A phenylalanine, set in a loop between an arginine and a pair of acidic residues, marked the binding site on the target, a putative immunoglobulin domain protein from Trichinella. The binder was an 84-residue minibinder. All structures, and all effects of mutations on binding, were computed rather than measured.

Target sequence: MWLKENVSVTALSSAEMRGELQLRCDAEGYDEPLYRWYHNGHRLRRSERVTWRGRRLTVHAVTVHDNGVYSCEAENSAGIVRSFEDYVLSLPVR

Starting binder sequence: QVEVIYLGLYRRDPLEAFLILRFPAGRGGPPFGAARVRLNPDGEILSIEFSRAAELSPEQKAEAERTARAAVRAAWAERRRRAQ

Folding the sequences together gives this model.
């Protein structure tokens, strides 16, 4: 069992107001990690707008309230690693 | 001014603080960033790393570093006080 220390967040789509933000938690480890997601340091919870499956997070109908830093944690039997190269959402505030 | 909007202090080897920073508008660069601060058991800061550091000017880095050091030292002191 192993888990590499460098974990990052990659955007799979461009985010536009009222569009969809798709992110991937890039972790390397065995066994396959479980994933947790954070927005500005706070644990995200599943809802109609915020869903994830495995390493992929989707935020639907994004607004300026979704701006900020998205990070993830990957956990397997070898340990827990929090991402560092995080994704920053920065929709115009008007 | 750089603002700390989140700080978490985690038990690792070495001890690690994770911060989310908000940068002032109008200076260029990202509006938010992350910092990872590593400390020895005595609370001495061993390193400070910024996510997406290449997007920060030297001036922004210096201000972010001062802000992060102050916040981490305060959090560590509070943690130590509670452990007594």
């Amino acid at each position: 069992m192993w888990l590499k220390e460098n974990v990052s967040v990659t955007a799979l789509s461009s985010a536009e107001m009222r569009g969809e933000l798709q992110l991937r938690c890039d972790a390397e480890g065995y066994d396959e990690p479980l994933y947790r997601w954070y927005h500005n340091g706070h644990r995200l919870r599943r809802s109609e707008r915020v869903t994830w499956r495995g390493r992929r997070l989707t935020v639907h109908a994004v607004t300026v309230h979704d701006n900020g830093v998205y990070s993830c944690e990957a956990e397997n039997s070898a340990g827990i690693v929090r991402s560092f190269e995080d994704y920053v959402l920065s929709l115009p505030v008007r | 001014q750089v603002e700390v909007i989140y700080l978490g202090l985690y038990r690792r080897d070495p001890l690690e603080a994770f911060l989310i920073l908000r940068f002032p508008a109008g200076r260029g660069g990202p509006p938010f960033g992350a910092a990872r601060v590593r400390l020895n058991p005595d609370g001495e800061i061993l390193s400070i790393e910024f996510s997406r550091a290449a997007e920060l000017s030297p001036e922004q880095k210096a201000e972010a570093e001062r802000t992060a050091r102050a916040a981490v030292r305060a959090a560590w002191a509070e943690r130590r006080r509670r452990a007594q």

In the starting model, the binder's first two strands met one side of the site: I5, Y6 and I20 lay against target N40, with Y10 and F18 at target R82. Binder F32 covered target N67, G68, V69 and V88, while binder R36, E49 and S51 gathered around target F84. Each design was built on and compared with the best so far, termed the reference. Mutations always refer to the binder.

## Design 1

I20T/A34W/E49L was predicted to be severely damaging, and no reliable binding pose emerged. In the reference, strand residues I20 and E49 rested on target N40/V69 and F84, respectively, while A34 only grazed target F84 and D86. Lost hydrophobic surface at position 20 or crowding by tryptophan could have been responsible, but the three mutations could not be separated.

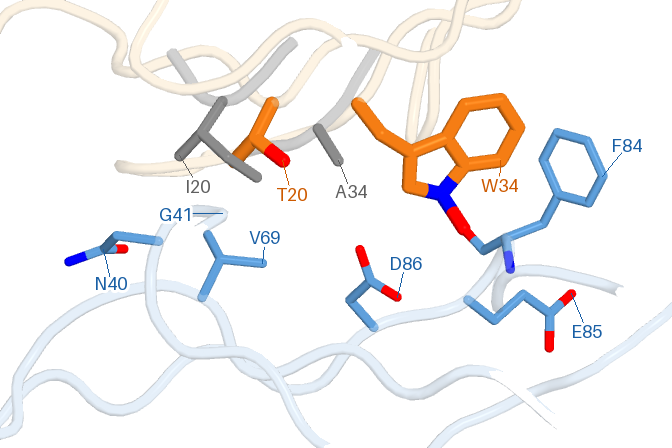
I20T and A34W near target N40, V69, F84 and D86, with old side chains in gray, new ones in orange and target residues in blue. Dashes in these pictures mark polar contacts in a single prediction; the text follows the consensus of the predictions, so the two can differ.

## Design 2

R52H was predicted to be advantageous and became the reference. In this binder loop, arginine had leaned on target V88. Histidine instead hydrogen-bonded to the backbone of target D86, and its own backbone bonded to target E85. Binder Y6 also gained a bond to the target G41 backbone, although binder F32 lost contact with target V69. The new polar anchoring probably outweighed the lost packing.

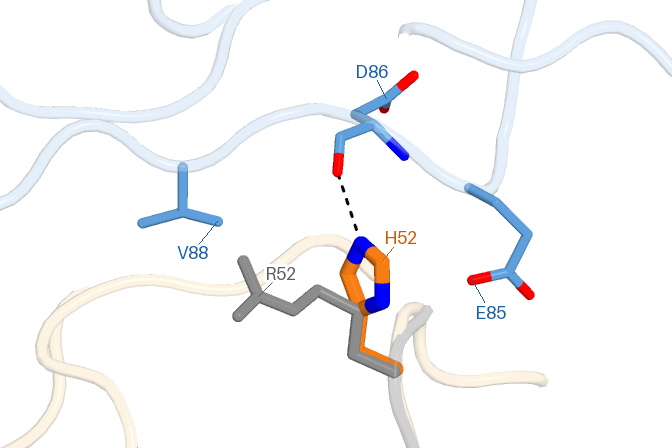
R52H with target E85, D86 and V88.

## Design 3

The prediction for A53R was a damaging effect. Neither alanine nor arginine made a lasting target contact from this loop position, and binder P31 lost its contact with target S90. The contacts offered no direct explanation.

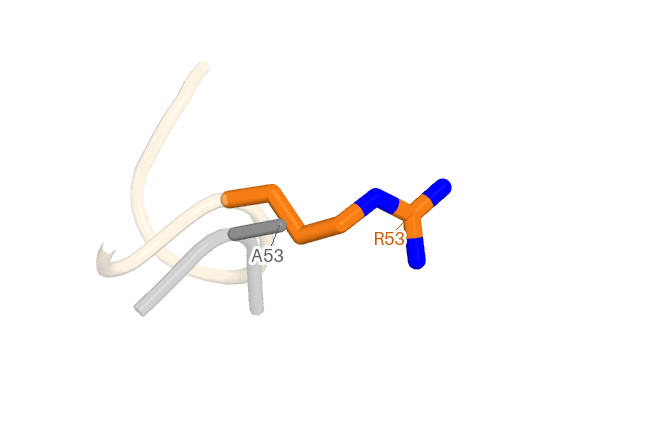
A53R, with no target residue close enough to be drawn.

## Design 4

F32L was predicted to be highly damaging. From the third strand, phenylalanine had covered target N67, G68 and V88; with leucine, the complex could not be modelled with confidence. A flat ring can lie closely over the backbone exposed at a glycine, which a smaller, branched side chain may have been unable to do.

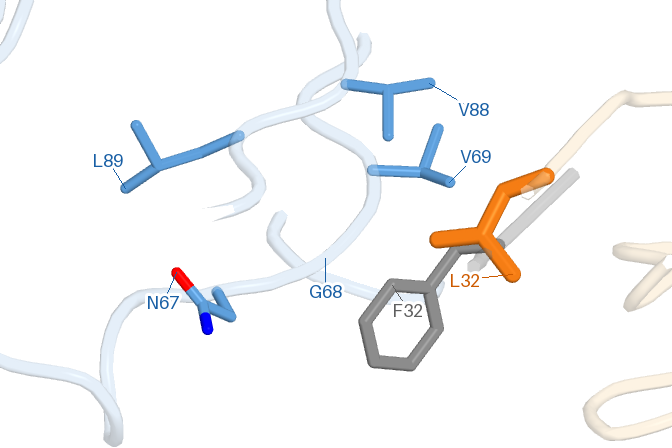
F32L with target N67, G68, V69 and V88.

## Design 5

Severe damage was predicted for H52T, which left no dependable pose. Histidine had tied the binder loop to target E85 and D86. Threonine, short and branched near the backbone, may have lacked the reach or favored an unsuitable loop shape.

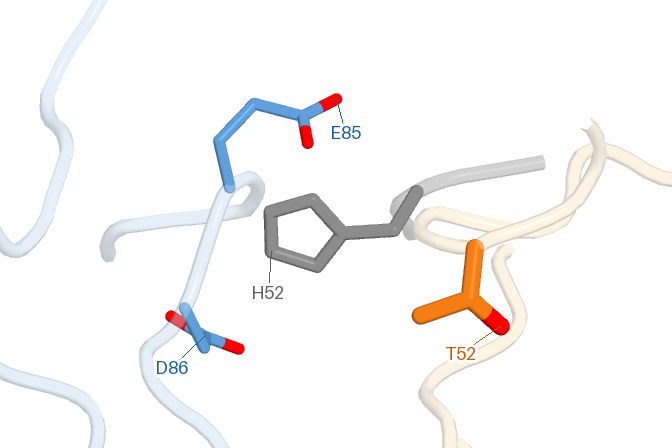
H52T with target E85 and D86.

## Design 6

Y6W proved advantageous in the prediction and was carried forward. Like tyrosine, this first-strand tryptophan contacted target N40 and G41 and bonded to the G41 backbone, but it exchanged target H42 for R82, whose guanidinium group is a good partner for an indole ring. Binder Y10 also gained packing on target R82 and a hydrogen bond to target E73, and binder S51 bonded to target E85. The benefit may therefore have been spread across the interface.

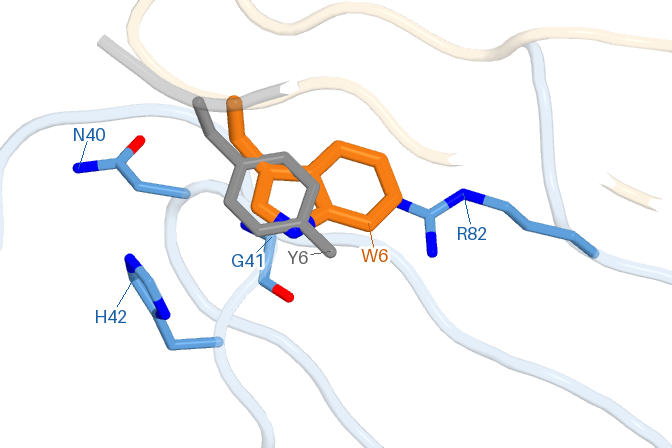
Y6W with target N40, G41, H42 and R82.

## Design 7

F50P was predicted to be damaging. Both residues only brushed target F84, but the neighboring binder S51 lost its hydrogen bonds to target E85 and the D86 backbone. Binder W6 also left target N40, while binder Y10 gained packing on target E73. Proline lacks a backbone NH and may have distorted the fourth strand just ahead of the loop.

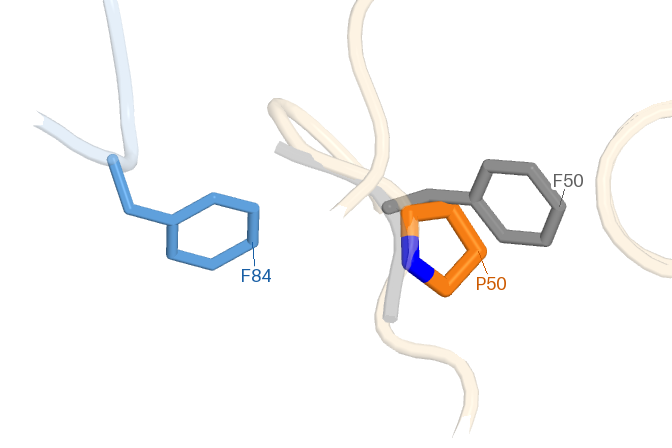
F50P with target F84.

## Design 8

A53R, now on the W6 background, was again predicted to be damaging. Position 53 still made no stable target contact. Binder F32 regained target V69, but binder S51 lost its bonds to target E85 and D86, and binder H52 its backbone bond to E85. This suggested an indirect disturbance of the loop.

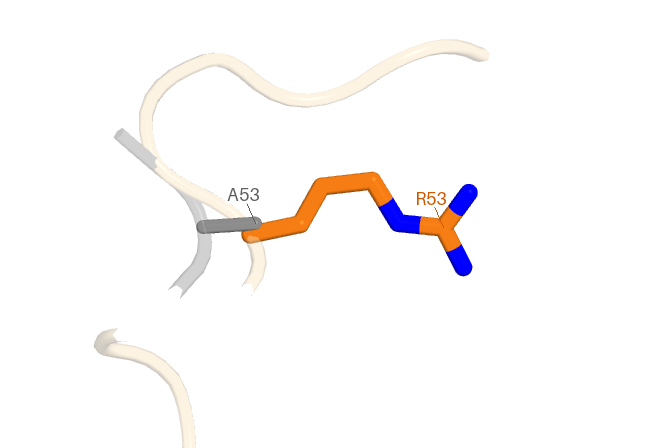
A53R, with no target residue within drawing range.

## Design 9

Together, Y10W/R36K/A53R were predicted to be strongly damaging. Tryptophan stayed against target R82 but lacked the hydrogen bonds of tyrosine to target E73 and R82. Lysine preserved the contact with target F84, and arginine at 53 scarcely reached target E85. Binder S51 again lost its bonds to target E85 and D86, and binder R12 its bond to the target I80 backbone, although binder F32 gained target V88. A53R had been unfavorable alone, but its share here was unresolved.

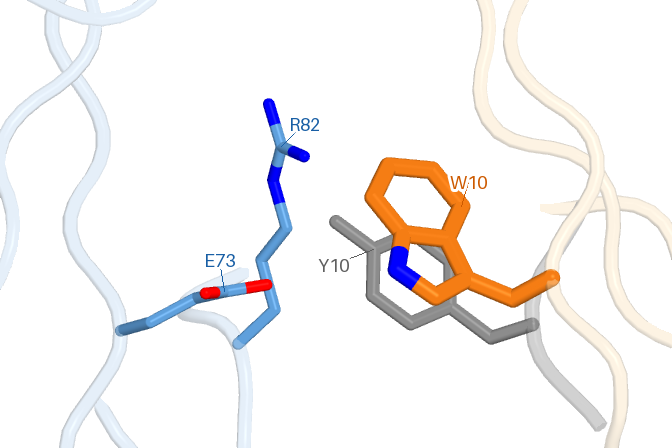
Y10W with target E73 and R82.

## Design 10

A damaging effect was predicted for F32Y. Tyrosine covered target N67 and G68 just as phenylalanine had, and its hydroxyl found no hydrogen-bond partner on the target. Binder S51 lost its bonds to target E85 and D86, a change that the local contacts did not account for.

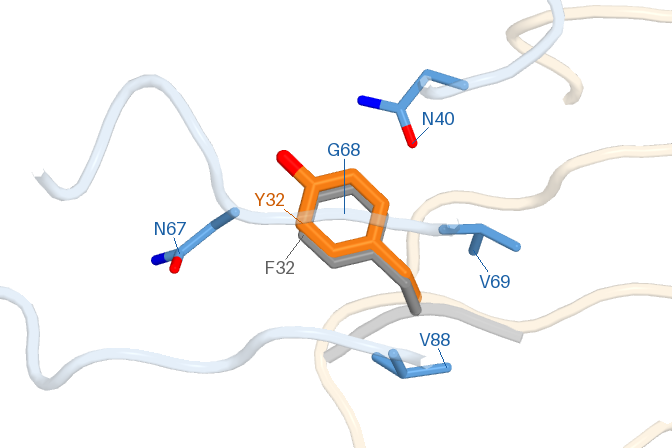
F32Y with target N67, G68, V69 and V88.

## Design 11

F18L was predicted to be damaging. Phenylalanine on the second strand had spanned target R82 and F84, whereas leucine only grazed R82. Binder W6 gained target H42 but lost R82 and its bond to G41, and binder Y10 no longer bonded to target E73. Position 18 appeared to need more reach, or a flatter group, than leucine provided.

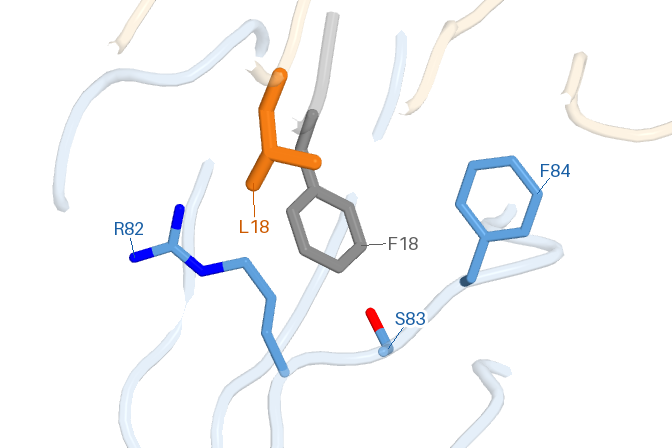
F18L with target R82, S83 and F84.

## Design 12

The combination W6H/F18R/F32Y was predicted to be advantageous and became the reference. Histidine kept target N40 and G41, without the R82 contact or G41 hydrogen bond of tryptophan. Arginine at 18 gave up target F84 but lay along target R82 and bonded to the S83 backbone; guanidinium groups can stack despite their like charge. Tyrosine at 32 added target V88 to N67 and G68. Meanwhile, binder Y10 lost its E73 bond and R82 packing, and binder R12 its bond to target I80.

No single mutation could be credited. Since F32Y alone had been unfavorable, either its effect depended on context or the other mutations outweighed it.

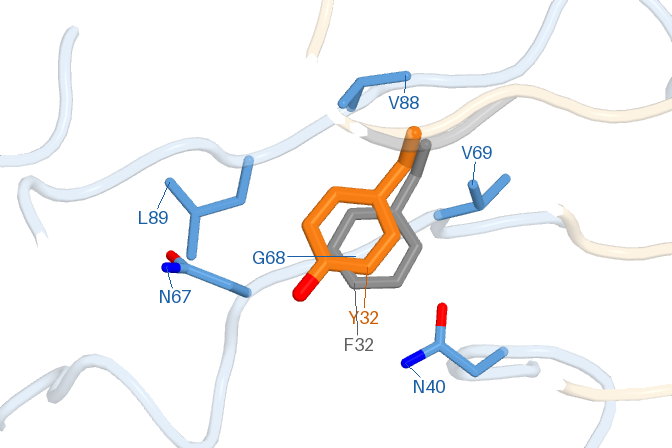
F32Y with target N67, G68, V88 and L89.

## Design 13

H52E was predicted to be very damaging. Histidine had rested on target E85, bonded to it through both side chain and backbone, and bonded to the target D86 backbone. Glutamate kept none of this and made only a glancing contact with target V88, and binder S51 also lost its D86 bond. Repulsion from the two acidic target residues was the likely cause.

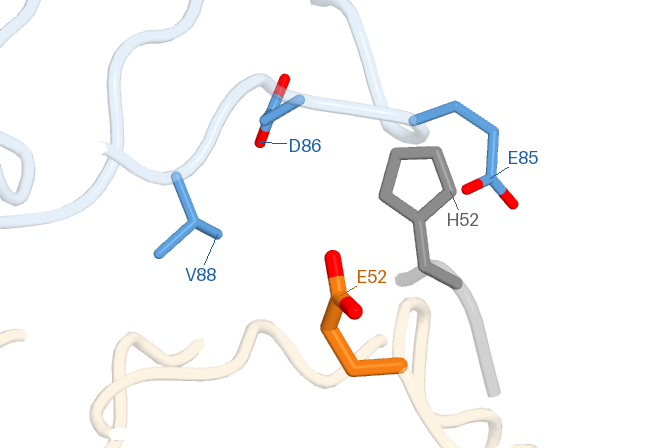
H52E with target E85, D86 and V88.

## Design 14

Y10W alone was predicted to be tolerated, with essentially no change, and the reference was kept. Tyrosine by now only skimmed target R82, and tryptophan made no persistent contact, so little was at stake. Binder R18 came close to the like charge of target R82 without an evident net cost.

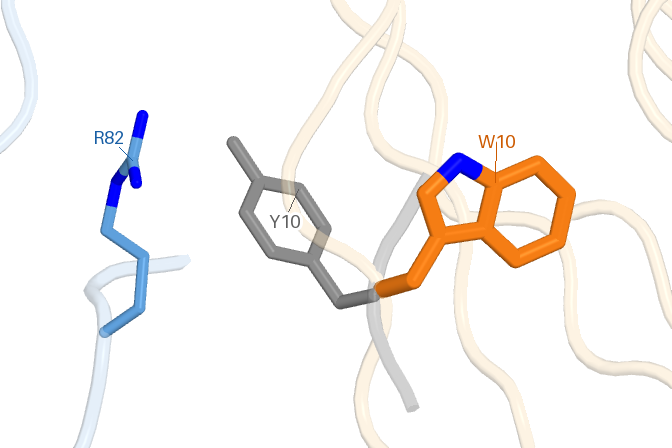
Y10W with target R82.

## Design 15

For G29N, the predicted effect was damaging. Neither residue engaged the target consistently, yet binder S51 lost its bond to the target D86 backbone. The loop leading to binder P31 and Y32 may have needed the flexibility of glycine, though the contacts did not establish this.

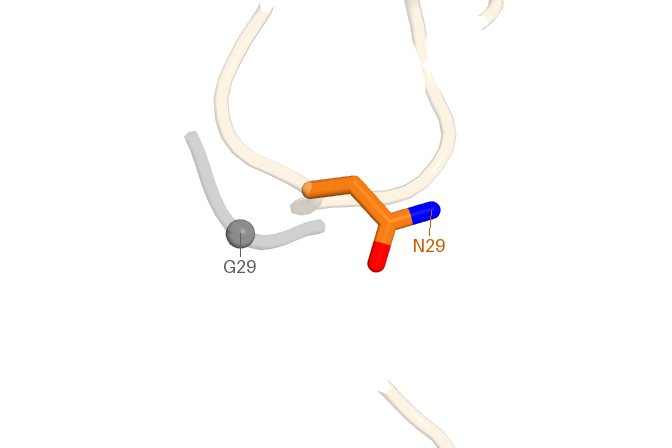
G29N, with no target residue near enough to be shown.

## Design 16

A34M/F50I/S51P was predicted to be severely damaging and gave no credible pose. A34 had lightly touched target V69 and D86, and F50 target F84. S51 had rested on target F84 and bonded to the backbones of F84 and D86. Proline cannot donate hydrogen bonds, and methionine may have crowded the interface, but neither effect was isolated.

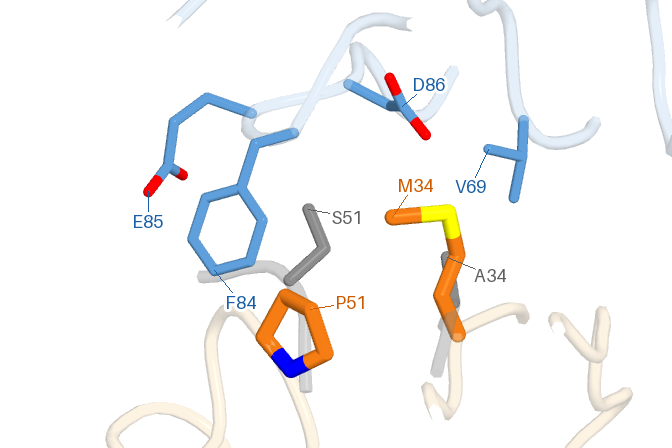
A34M and S51P with target V69, F84, E85 and D86.

## Design 17

H52R, which restored the starting residue, was predicted to be advantageous and was adopted. Arginine retained only the bond from its backbone to target E85, losing the other histidine contacts with target E85 and D86, so contacts did not explain the gain. A positive charge near these acids may have helped. Because the opposite exchange had been favorable in design 2, the preference evidently depended on the rest of the binder.

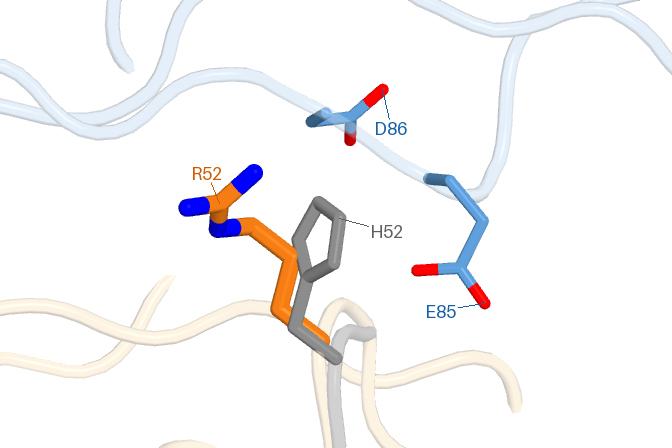
H52R with target E85 and D86.

## Design 18

Although chemically conservative, I20L was predicted to be highly damaging. Leucine still contacted target N40 and V69, but the binder shifted on the target. Binder H6 moved from target N40 to R82, and binder Y10 bonded to target E73, while binder R18 lost its bond to target S83 and binder P31 left target S90. The branching of isoleucine probably helped to seat the binder.

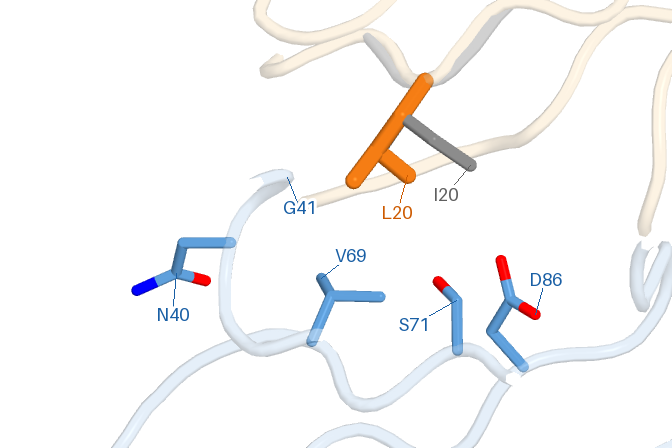
I20L with target N40, G41 and V69, the old binder laid onto the new pose.

## Design 19

R18L/Y32I/R36K was predicted to be strongly damaging, with no pose that could be trusted. The mutations replaced side chains that had engaged target R82 and S83 (position 18), N67, G68 and V88 (position 32), and F84 (position 36). The result agreed with the earlier unfavorable leucines at 18 and 32, without identifying one cause.

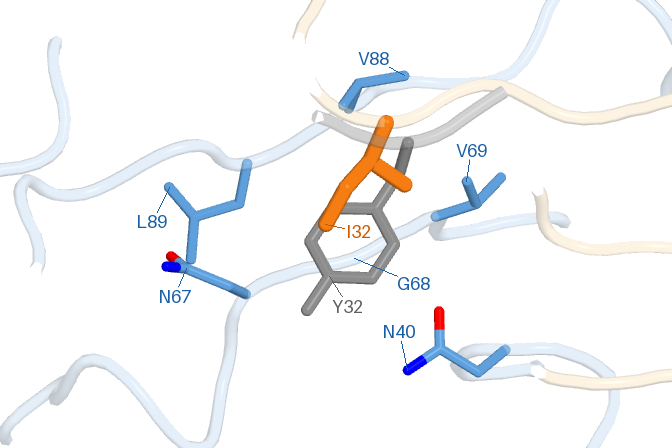
Y32I with target N67, G68, V69 and V88.

## Final design and preferences of the site

Design 17 was the best overall. It differed from the start by Y6H/F18R/F32Y, had a confidently modelled interface, and was predicted to bind far better.

Final binder sequence: QVEVIHLGLYRRDPLEARLILRFPAGRGGPPYGAARVRLNPDGEILSIEFSRAAELSPEQKAEAERTARAAVRAAWAERRRRAQ

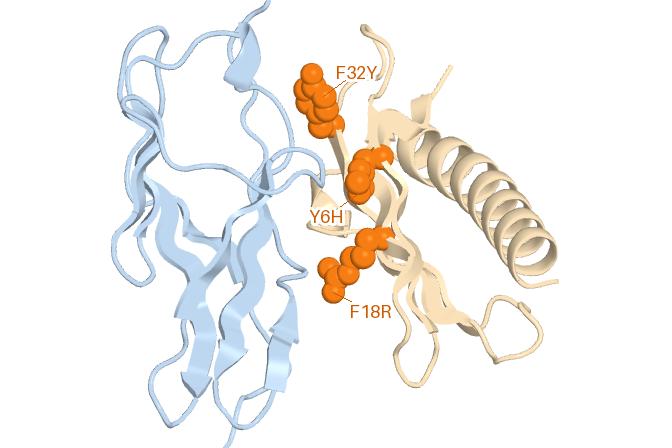
The final complex, with the target in pale blue, the binder in pale orange and side chains that differ from the start as orange spheres.

The predictions favored a binder that covered the target's loops and hydrogen-bonded to their backbone. Target N40, G41 and V69 were best met by isoleucine at binder position 20 and a ring at 6, supported by I5. Target N67, G68 and V88 called for an aromatic residue at 32, with tyrosine favored only alongside H6 and R18. At target R82, position 18 suited phenylalanine or, in that same combination, an arginine reaching the target S83 backbone. Binder R36, E49 and S51 surrounded target F84, and loss of the S51 bond to target D86 accompanied many unfavorable designs. Beside target E85 and D86, position 52 favored histidine or arginine, depending on context.

The predictions disfavored leucine at 18, 20 or 32, glutamate or threonine at 52, and proline at 50. Larger residues at 34 appeared only in strongly unfavorable combinations. Binder G29 and A53 were best left unchanged, even though neither made a steady contact with the target.